# Designing a minibinder for a DUF4143 domain-containing protein

The target is a DUF4143 domain-containing protein from Sandaracinus amylolyticus.

Target sequence: MRLWRGRVAVTAERVTTALRSRAFLAANEHELHEGIESALRYDGVEFEREVRLDARSRVDFLTDDGVAIEVKVDGAVGEVARQLERYARSPRVTSVVLVTTRARHLTLRSFATMADKPLAVVWLGGVA

Starting binder sequence: MKLEEKYEAQLKLIKALIVEYPEDKEYLEQLEEDMESILDEIRTVKLSPEQRERFERVVAEMFVEILNVLIAFIIISERKRRQ

This is the structural model for those sequences.
């Protein structure tokens, strides 16, 4: 079976590229979720919304290749870090992308990984 | 400049922009709050050299954002003046 030779797996890098290629400012979480959904669909990324990973964990988006995408418009850095770590421990998750409007969350890049899985942080505060 | 000094300088710039553009300050106030949170972390946590380098990249990205906000505010202000 050579099906994988013609398909490139969706990675955190592809997700972050798709999101950065579409400049948008979101005033609220609803607009941000809609923008992310539109960007993923435009780039041909398959995903599910509001995915329950376990009894305590529900992630905003999960791609077919296991990229977990969480959206934050506020929240303490430590609480966000703990939440992302819980998501990353799921066997369904291969990498984590945080999409945030808050610059304080950029400090999470210092972790590099969550539960030994890649972490990327996308800051959507800029205008293009 | 030291890492902390870069964040302090940008915080001063944000505060000045809030004074200059009071009608559009809400986003700048969020950025100010976030910058203060980052600066507090830098001052209270012993960062590894690798972590400090990542914080250097963060402050560079924030500077670009501050410039983009300033440009946007200049454009908005010019449009209001022409009305």
């Amino acid at each position: 079976m050579r099906l994988w030779r013609g398909r490139v797996a969706v990675t955190a890098e592809r997700v972050t590229t798709a999101l950065r290629s579409r400049a948008f400012l979101a005033a609220n979480e609803h607009e941000l979720h809609e923008g992310i959904e539109s960007a993923l669909r435009y780039d041909g990324v398959e995903f599910e919304r509001e995915v329950r990973l376990d009894a305590r964990s529900r992630v905003d988006f999960l791609t077919d290749d296991g990229v977990a995408i969480e959206v934050k418009v506020d929240g303490a850095v430590g609480e966000v870090a703990r939440q992302l770590e819980r998501y990353a421990r799921s066997p369904r998750v291969t990498s984590v992308v945080l999409v945030t409007t808050r610059a304080r969350h950029l400090t999470l890049r210092s972790f590099a990984t969550m539960a030994d899985k890649p972490l990327a942080v996308v800051w959507l505060g800029g205008v293009a | 400049m030291k890492l902390e000094e870069k964040y302090e300088a940008q915080l001063k710039l944000i505060k000045a922009l809030i004074v200059e553009y009071p009608e559009d300050k809400e986003y700048l106030e969020q950025l100010e709050e976030d910058m203060e949170s980052i600066l507090d972390e830098i001052r209270t946590v012993k960062l590894s050299p690798e972590q400090r380098e990542r914080f250097e990249r963060v402050v560079a990205e924030m500077f670009v954002e501050i410039l983009n906000v300033l440009i946007a505010f200049i454009i908005i202000s010019e449009r209001k003046r022409r009305q």

All structures and binding outcomes here are computed predictions, not laboratory measurements.

## The binder's three helices

What does V19E do to predicted affinity, given that V19, in the binder's helix 1, has no steady contact with the target? It raises it. E19 makes no lasting contact either, so the interface does not explain the gain. The variant becomes the parent, the best design so far and the base for the next trial.

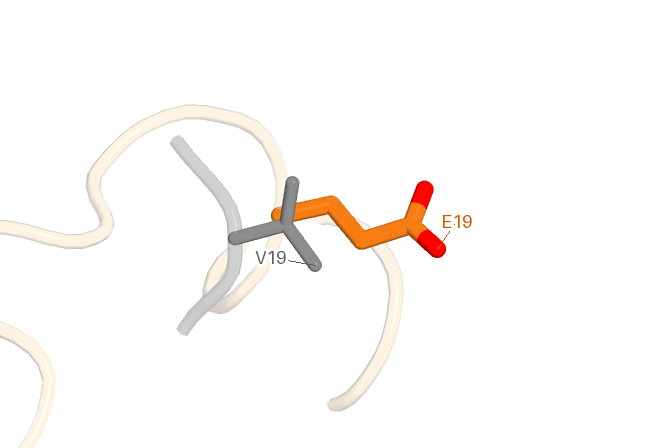
V19E has no target residue close enough to draw; close-ups show the old side chain in gray, the new in orange and target residues in blue. These views use one predicted model apiece and draw its polar contacts as dashes; the text goes by what most predictions agree on, which may be fewer bonds.

V58, in the binder's helix 3, rests against the target's L106. Does V58Q strengthen the modelled hold? No, predicted binding gets far weaker, and the variant has no reliable pose. A longer, polar side chain probably suits this nonpolar contact poorly. The parent keeps V58.

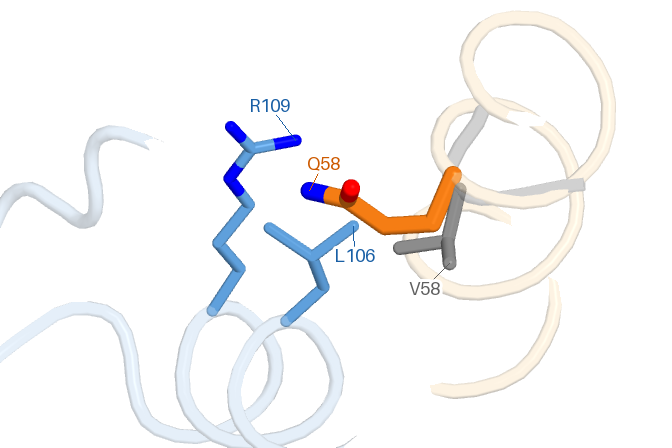
V58Q, laid onto the parent's pose, with the target's L106 and R109.

E33, in helix 2, forms salt bridges with the target's R102 and R104. Is E33Y expected to increase affinity? No, a decrease is expected. Y33 lies against R104 but bridges to neither arginine. Elsewhere, the binder's E41 gains packing on the target's T107, while its R54 loses packing on S110. An aromatic ring seems a poor substitute for the negative charge, and E33 stays.

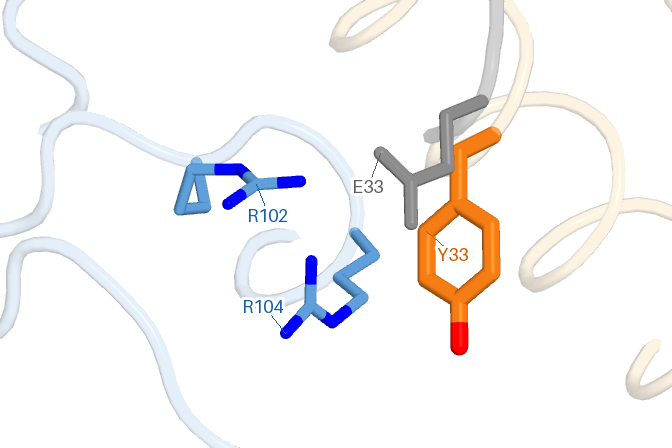
E33Y beside the target's R102 and R104.

In helix 3, E65 touches the target's W123 and G125 and hydrogen bonds to the backbone of G126. What does E65Q do to predicted affinity? It lowers it. Q65 keeps only the W123 contact. Glutamine is similar in size, but its neutral amide is a weaker hydrogen bond acceptor, which may explain the lost backbone bond. The swap is dropped.

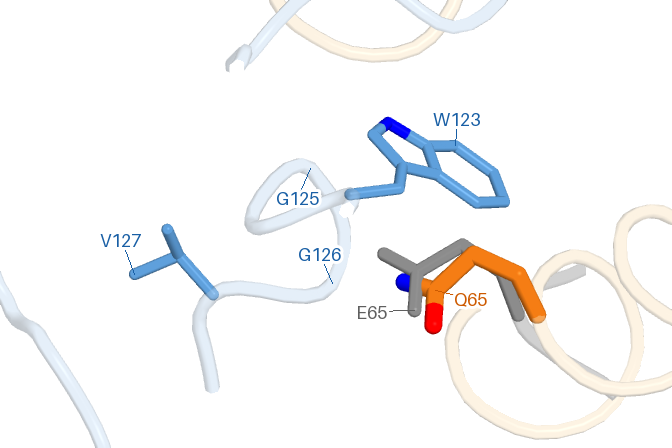
E65Q with the target's W123, G125, G126 and V127.

## Acids facing the target's arginines

D34, in helix 2, nestles against the target's R102, A103 and R104, forming salt bridges with both arginines and a hydrogen bond to the A103 backbone. Does D34Q strengthen the computed binding? No, it gets far weaker, and no dependable pose emerges. Glutamine removes the charge and lengthens the side chain, and either change could upset this network. D34 remains.

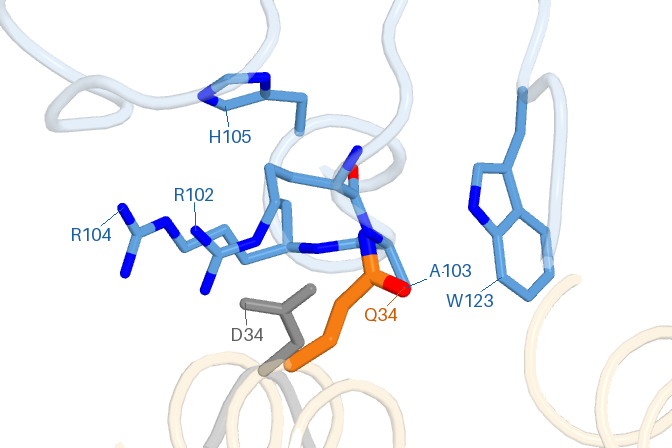
D34Q, placed on the parent's pose, with the target's R102, A103, R104, H105 and W123.

E61, in helix 3, pairs with the target's R109 through a salt bridge and leans on W123. Is E61D expected to increase affinity? No, a large decrease is expected, with the binder's placement left uncertain. Aspartate keeps the charge but is one carbon shorter, so it may struggle to serve R109 and W123 at once. The parent keeps E61.

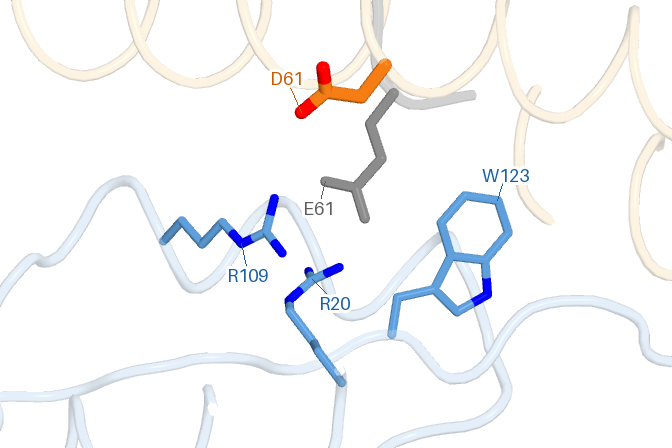
E61D, laid onto the parent's pose, with the target's R20, R109 and W123.

What does D34A do to predicted affinity, replacing the aspartate that binds the target's two arginines and the A103 backbone? It lowers it sharply, and the complex cannot be modelled with confidence. A methyl group can form neither the salt bridges nor the hydrogen bond, which is the likely cause. The swap is set aside.

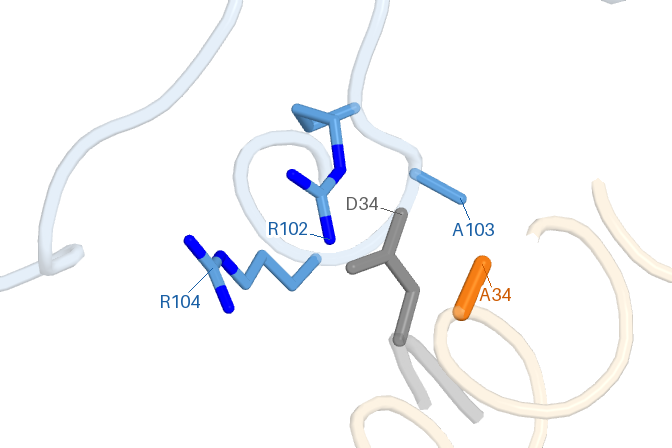
D34A on the parent's pose, with the target's R102, A103 and R104.

Does E33L, at the glutamate that bridges the target's R102 and R104, strengthen the modelled hold? No, predicted binding gets much weaker, and no trustworthy pose is found. Leucine favors helices but, like tyrosine, offers the arginines no opposite charge. That probably accounts for the loss, and the parent is unchanged.

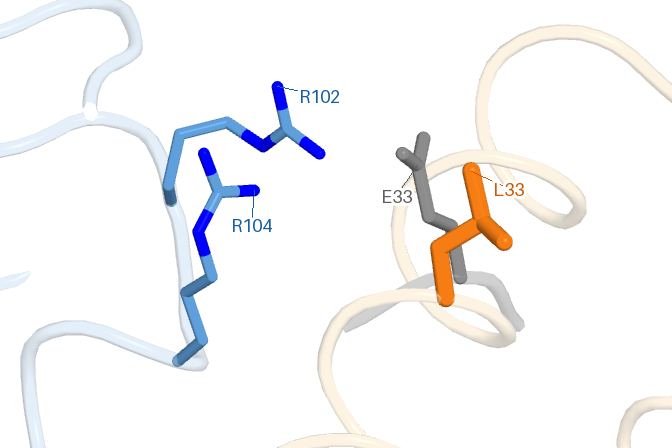
E33L near the target's R102 and R104.

## Around the target's R102, A103 and R104

In helix 3, M62 sits against the target's A103 and W123, while A72 has no steady target contact. Is M62I + A72K expected to increase affinity? Yes, a large increase is expected. I62 touches the same two residues, and K72 makes no lasting contact. The stiffer, branched isoleucine may fit this nonpolar patch better, or lysine may help the helix indirectly, but neither swap is tested alone. Both enter the new parent.

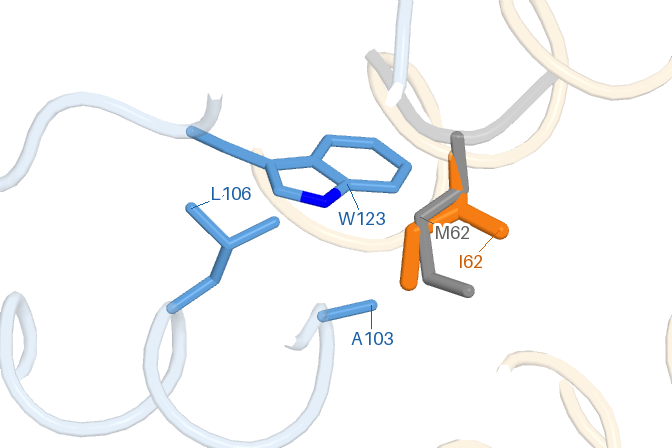
M62I with the target's A103, L106 and W123.

Q30, in helix 2, lies along the target's R102. What does Q30M do to predicted affinity? It leaves it about the same. M30 touches R102 as well, suggesting that this contact depends more on a flexible side chain of about this length than on the amide. The parent retains Q30.

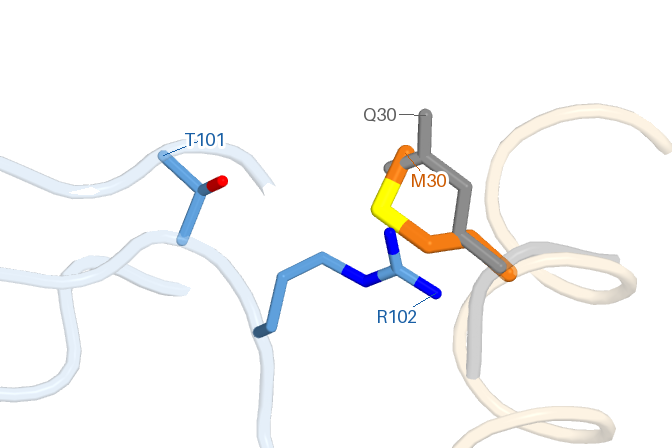
Q30M with the target's T101 and R102.

S37, also in helix 2, fits against the target's R104. Does S37T strengthen the computed binding? No, it gets far weaker. T37 only grazes R104, the binder's E33 loses its packing on that arginine, and its E41 loses a hydrogen bond to the target's T107. Threonine's extra methyl group may crowd a tight spot or strain the helix. Serine stays.

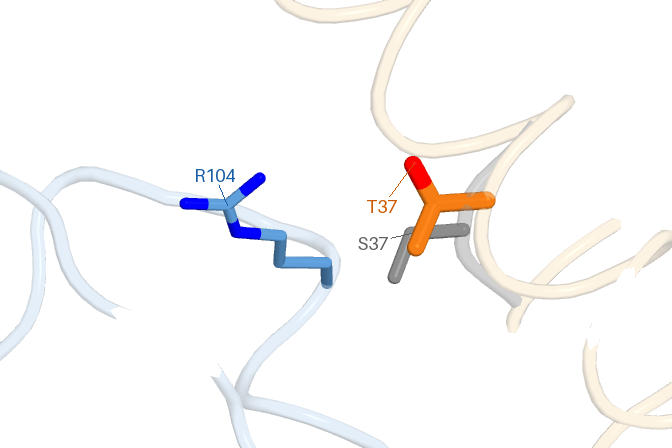
S37T beside the target's R104.

D34 still holds both target arginines and the A103 backbone in the parent carrying I62 and K72. Is D34A expected to increase affinity here? No, a decrease is expected, though a smaller one than before. The binder shifts, and A34 touches A103 and R104 without any polar bonds. The binder's V58 and I62 gain contacts, while E33, I38 and E41 each lose one. The new packing apparently cannot make up for the aspartate, which is kept.

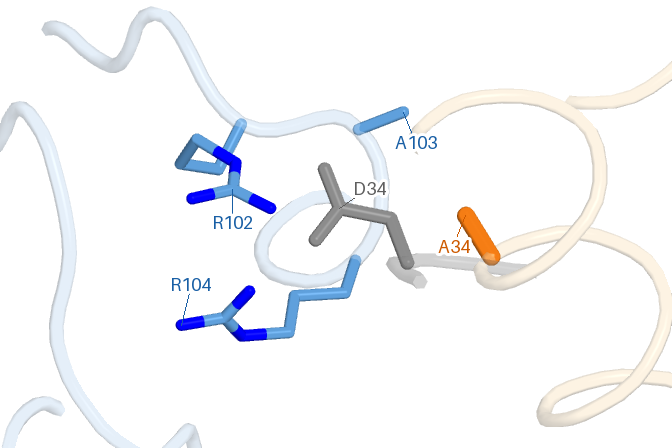
D34A with the target's R102, A103 and R104.

What does D34V do to predicted affinity, at that same doubly bridged aspartate? It lowers it greatly. V34 meets the target's A103 and R104 in a shifted pose, and the binder's Q30 and E33 both let go of R102. Helix 3 gains contacts, including a salt bridge from E65 to the target's R109. Nonpolar bulk seems no replacement for the carboxylate, and the swap is discarded.

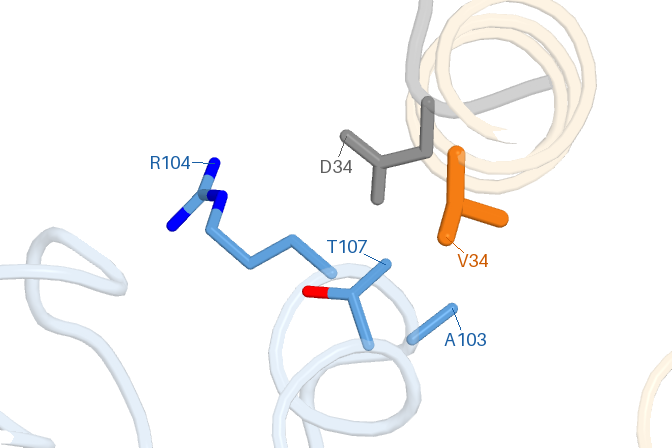
D34V, with the parent laid onto the new pose, among the target's A103, R104 and T107.

## The charged contacts of helices 2 and 3

Does E61I, at the glutamate touching the target's R109 and W123, strengthen the modelled hold? No, predicted binding gets weaker. I61 keeps W123 but cannot form the salt bridge. The binder's D34 and V58 each gain a contact, but E33 releases the target's R104 and E41 loses its bond to T107. Together with E61D, this suggests that both charge and reach matter in this parent. E61 stays.

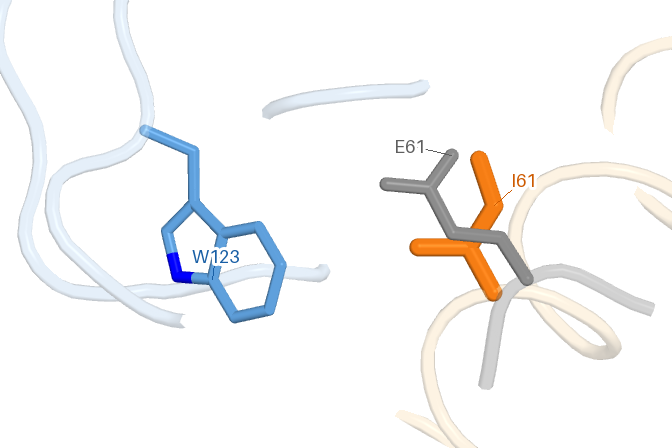
E61I, with the parent laid onto the new pose, next to the target's W123.

Is D34E expected to increase affinity, given D34's bonds to the target's R102, R104 and A103 backbone? No, a large decrease is expected, and the pose is unresolved. The charge is preserved, so the extra carbon probably puts the carboxylate out of position. The site seems to need both the charge and the short length of aspartate, which the parent keeps.

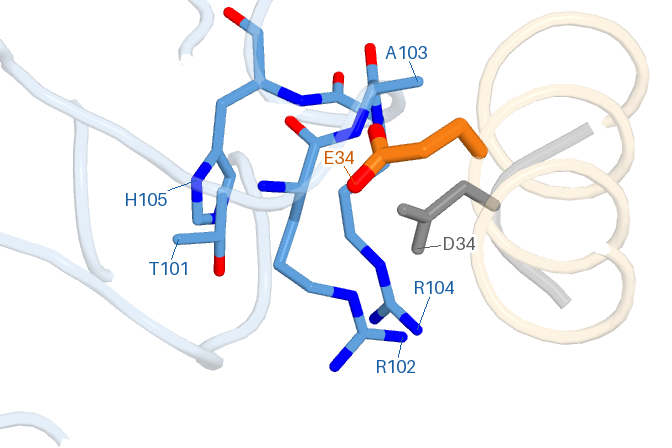
D34E, placed on the parent's pose, with the target's T101, R102, A103, R104 and H105.

In the current parent, E33 bridges both target arginines and also lies against R104. What does E33W do to predicted affinity? It lowers it steeply, leaving no credible pose. Tryptophan can stack on arginine, but here the missing charge, perhaps along with the added bulk, appears to outweigh that. The swap is not adopted.

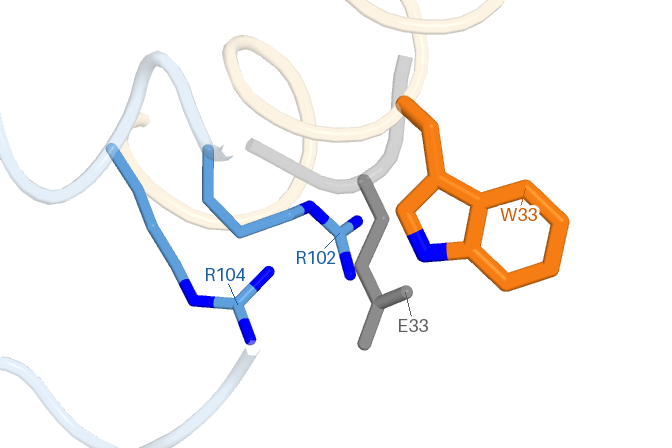
E33W near the target's R102 and R104.

E33 engages the target's R102 and R104, and E61 its R109 and W123. Does E33M + E61D strengthen the computed binding? No, it gets far weaker. M33 merely brushes R102, while D61 bridges to R109 but loses W123. Both swaps may contribute, since E61D and other uncharged residues at position 33 each lower predicted affinity on their own. Neither is carried forward.

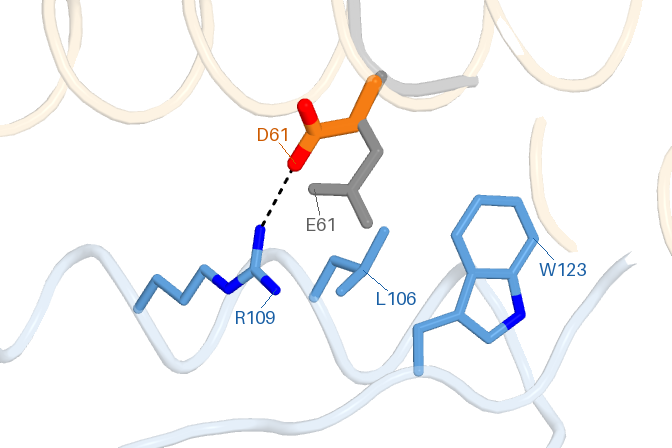
E61D with the target's L106, R109 and W123.

## Helix 3 beside the target's W123

V69, in helix 3, has no steady contact with the target. Is V69N expected to increase affinity? Yes, an increase is expected. N69 settles against the target's W123 and hydrogen bonds to the backbone of G125. Other contacts rearrange: the binder's V58 trades L106 for R109 and S110, I62 gains T107, Q51 loses S110 and F55 loses T107. The gain plausibly comes from an amide that can bond to the loop backbone, as valine's side chain cannot. This variant becomes the parent.

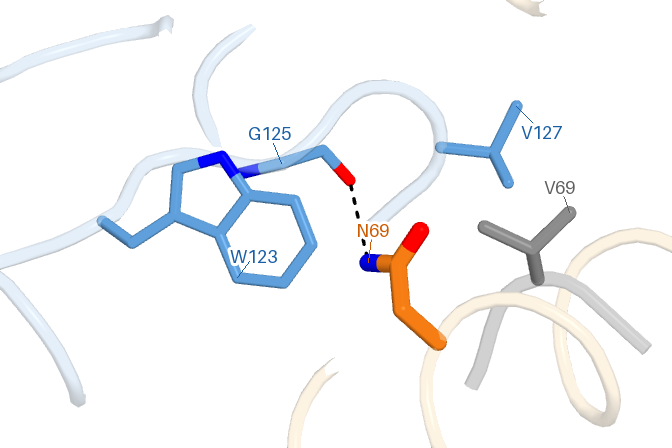
V69N, with the previous parent laid onto the new pose, by the target's W123, G125 and V127.

## What the target wants from a binder

The best design overall is V19E + M62I + V69N + A72K. Its modelled interface is confident, and it is predicted to bind far better than the starting design.

Final binder sequence: MKLEEKYEAQLKLIKALIEEYPEDKEYLEQLEEDMESILDEIRTVKLSPEQRERFERVVAEIFVEILNNLIKFIIISERKRRQ

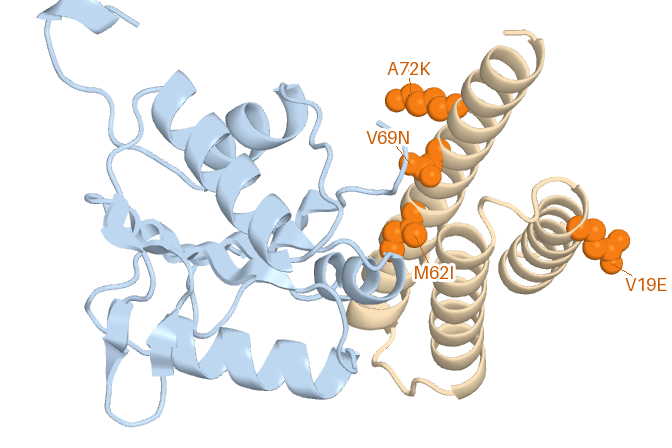
The final complex, with the target in pale blue, the binder in pale orange and side chains that differ from the start as orange spheres.

On the binder's helix 2, the predictions favor two acids facing the target's R102 and R104: glutamate at position 33 and specifically aspartate at 34, which also bonds to the A103 backbone. They favor a small serine at 37, while position 30 accepts glutamine or methionine.

On helix 3, they favor valine over glutamine at 58 and nonpolar packing at 62, where isoleucine, introduced together with K72, ends up against the target's L106 and T107. Glutamate is preferred at 61 and 65, although in the final model E65 holds the salt bridge to the target's R109 and E61 shows no steady contact. Asparagine at 69 adds a contact with W123 and a bond to the G125 backbone.

The predictions argue against neutralizing these acids, replacing them with nonpolar or aromatic residues, or enlarging S37. Swaps that look conservative deserve particular caution: D34E, E61D and S37T each differ from their parent by a single carbon, and each brings a large predicted loss.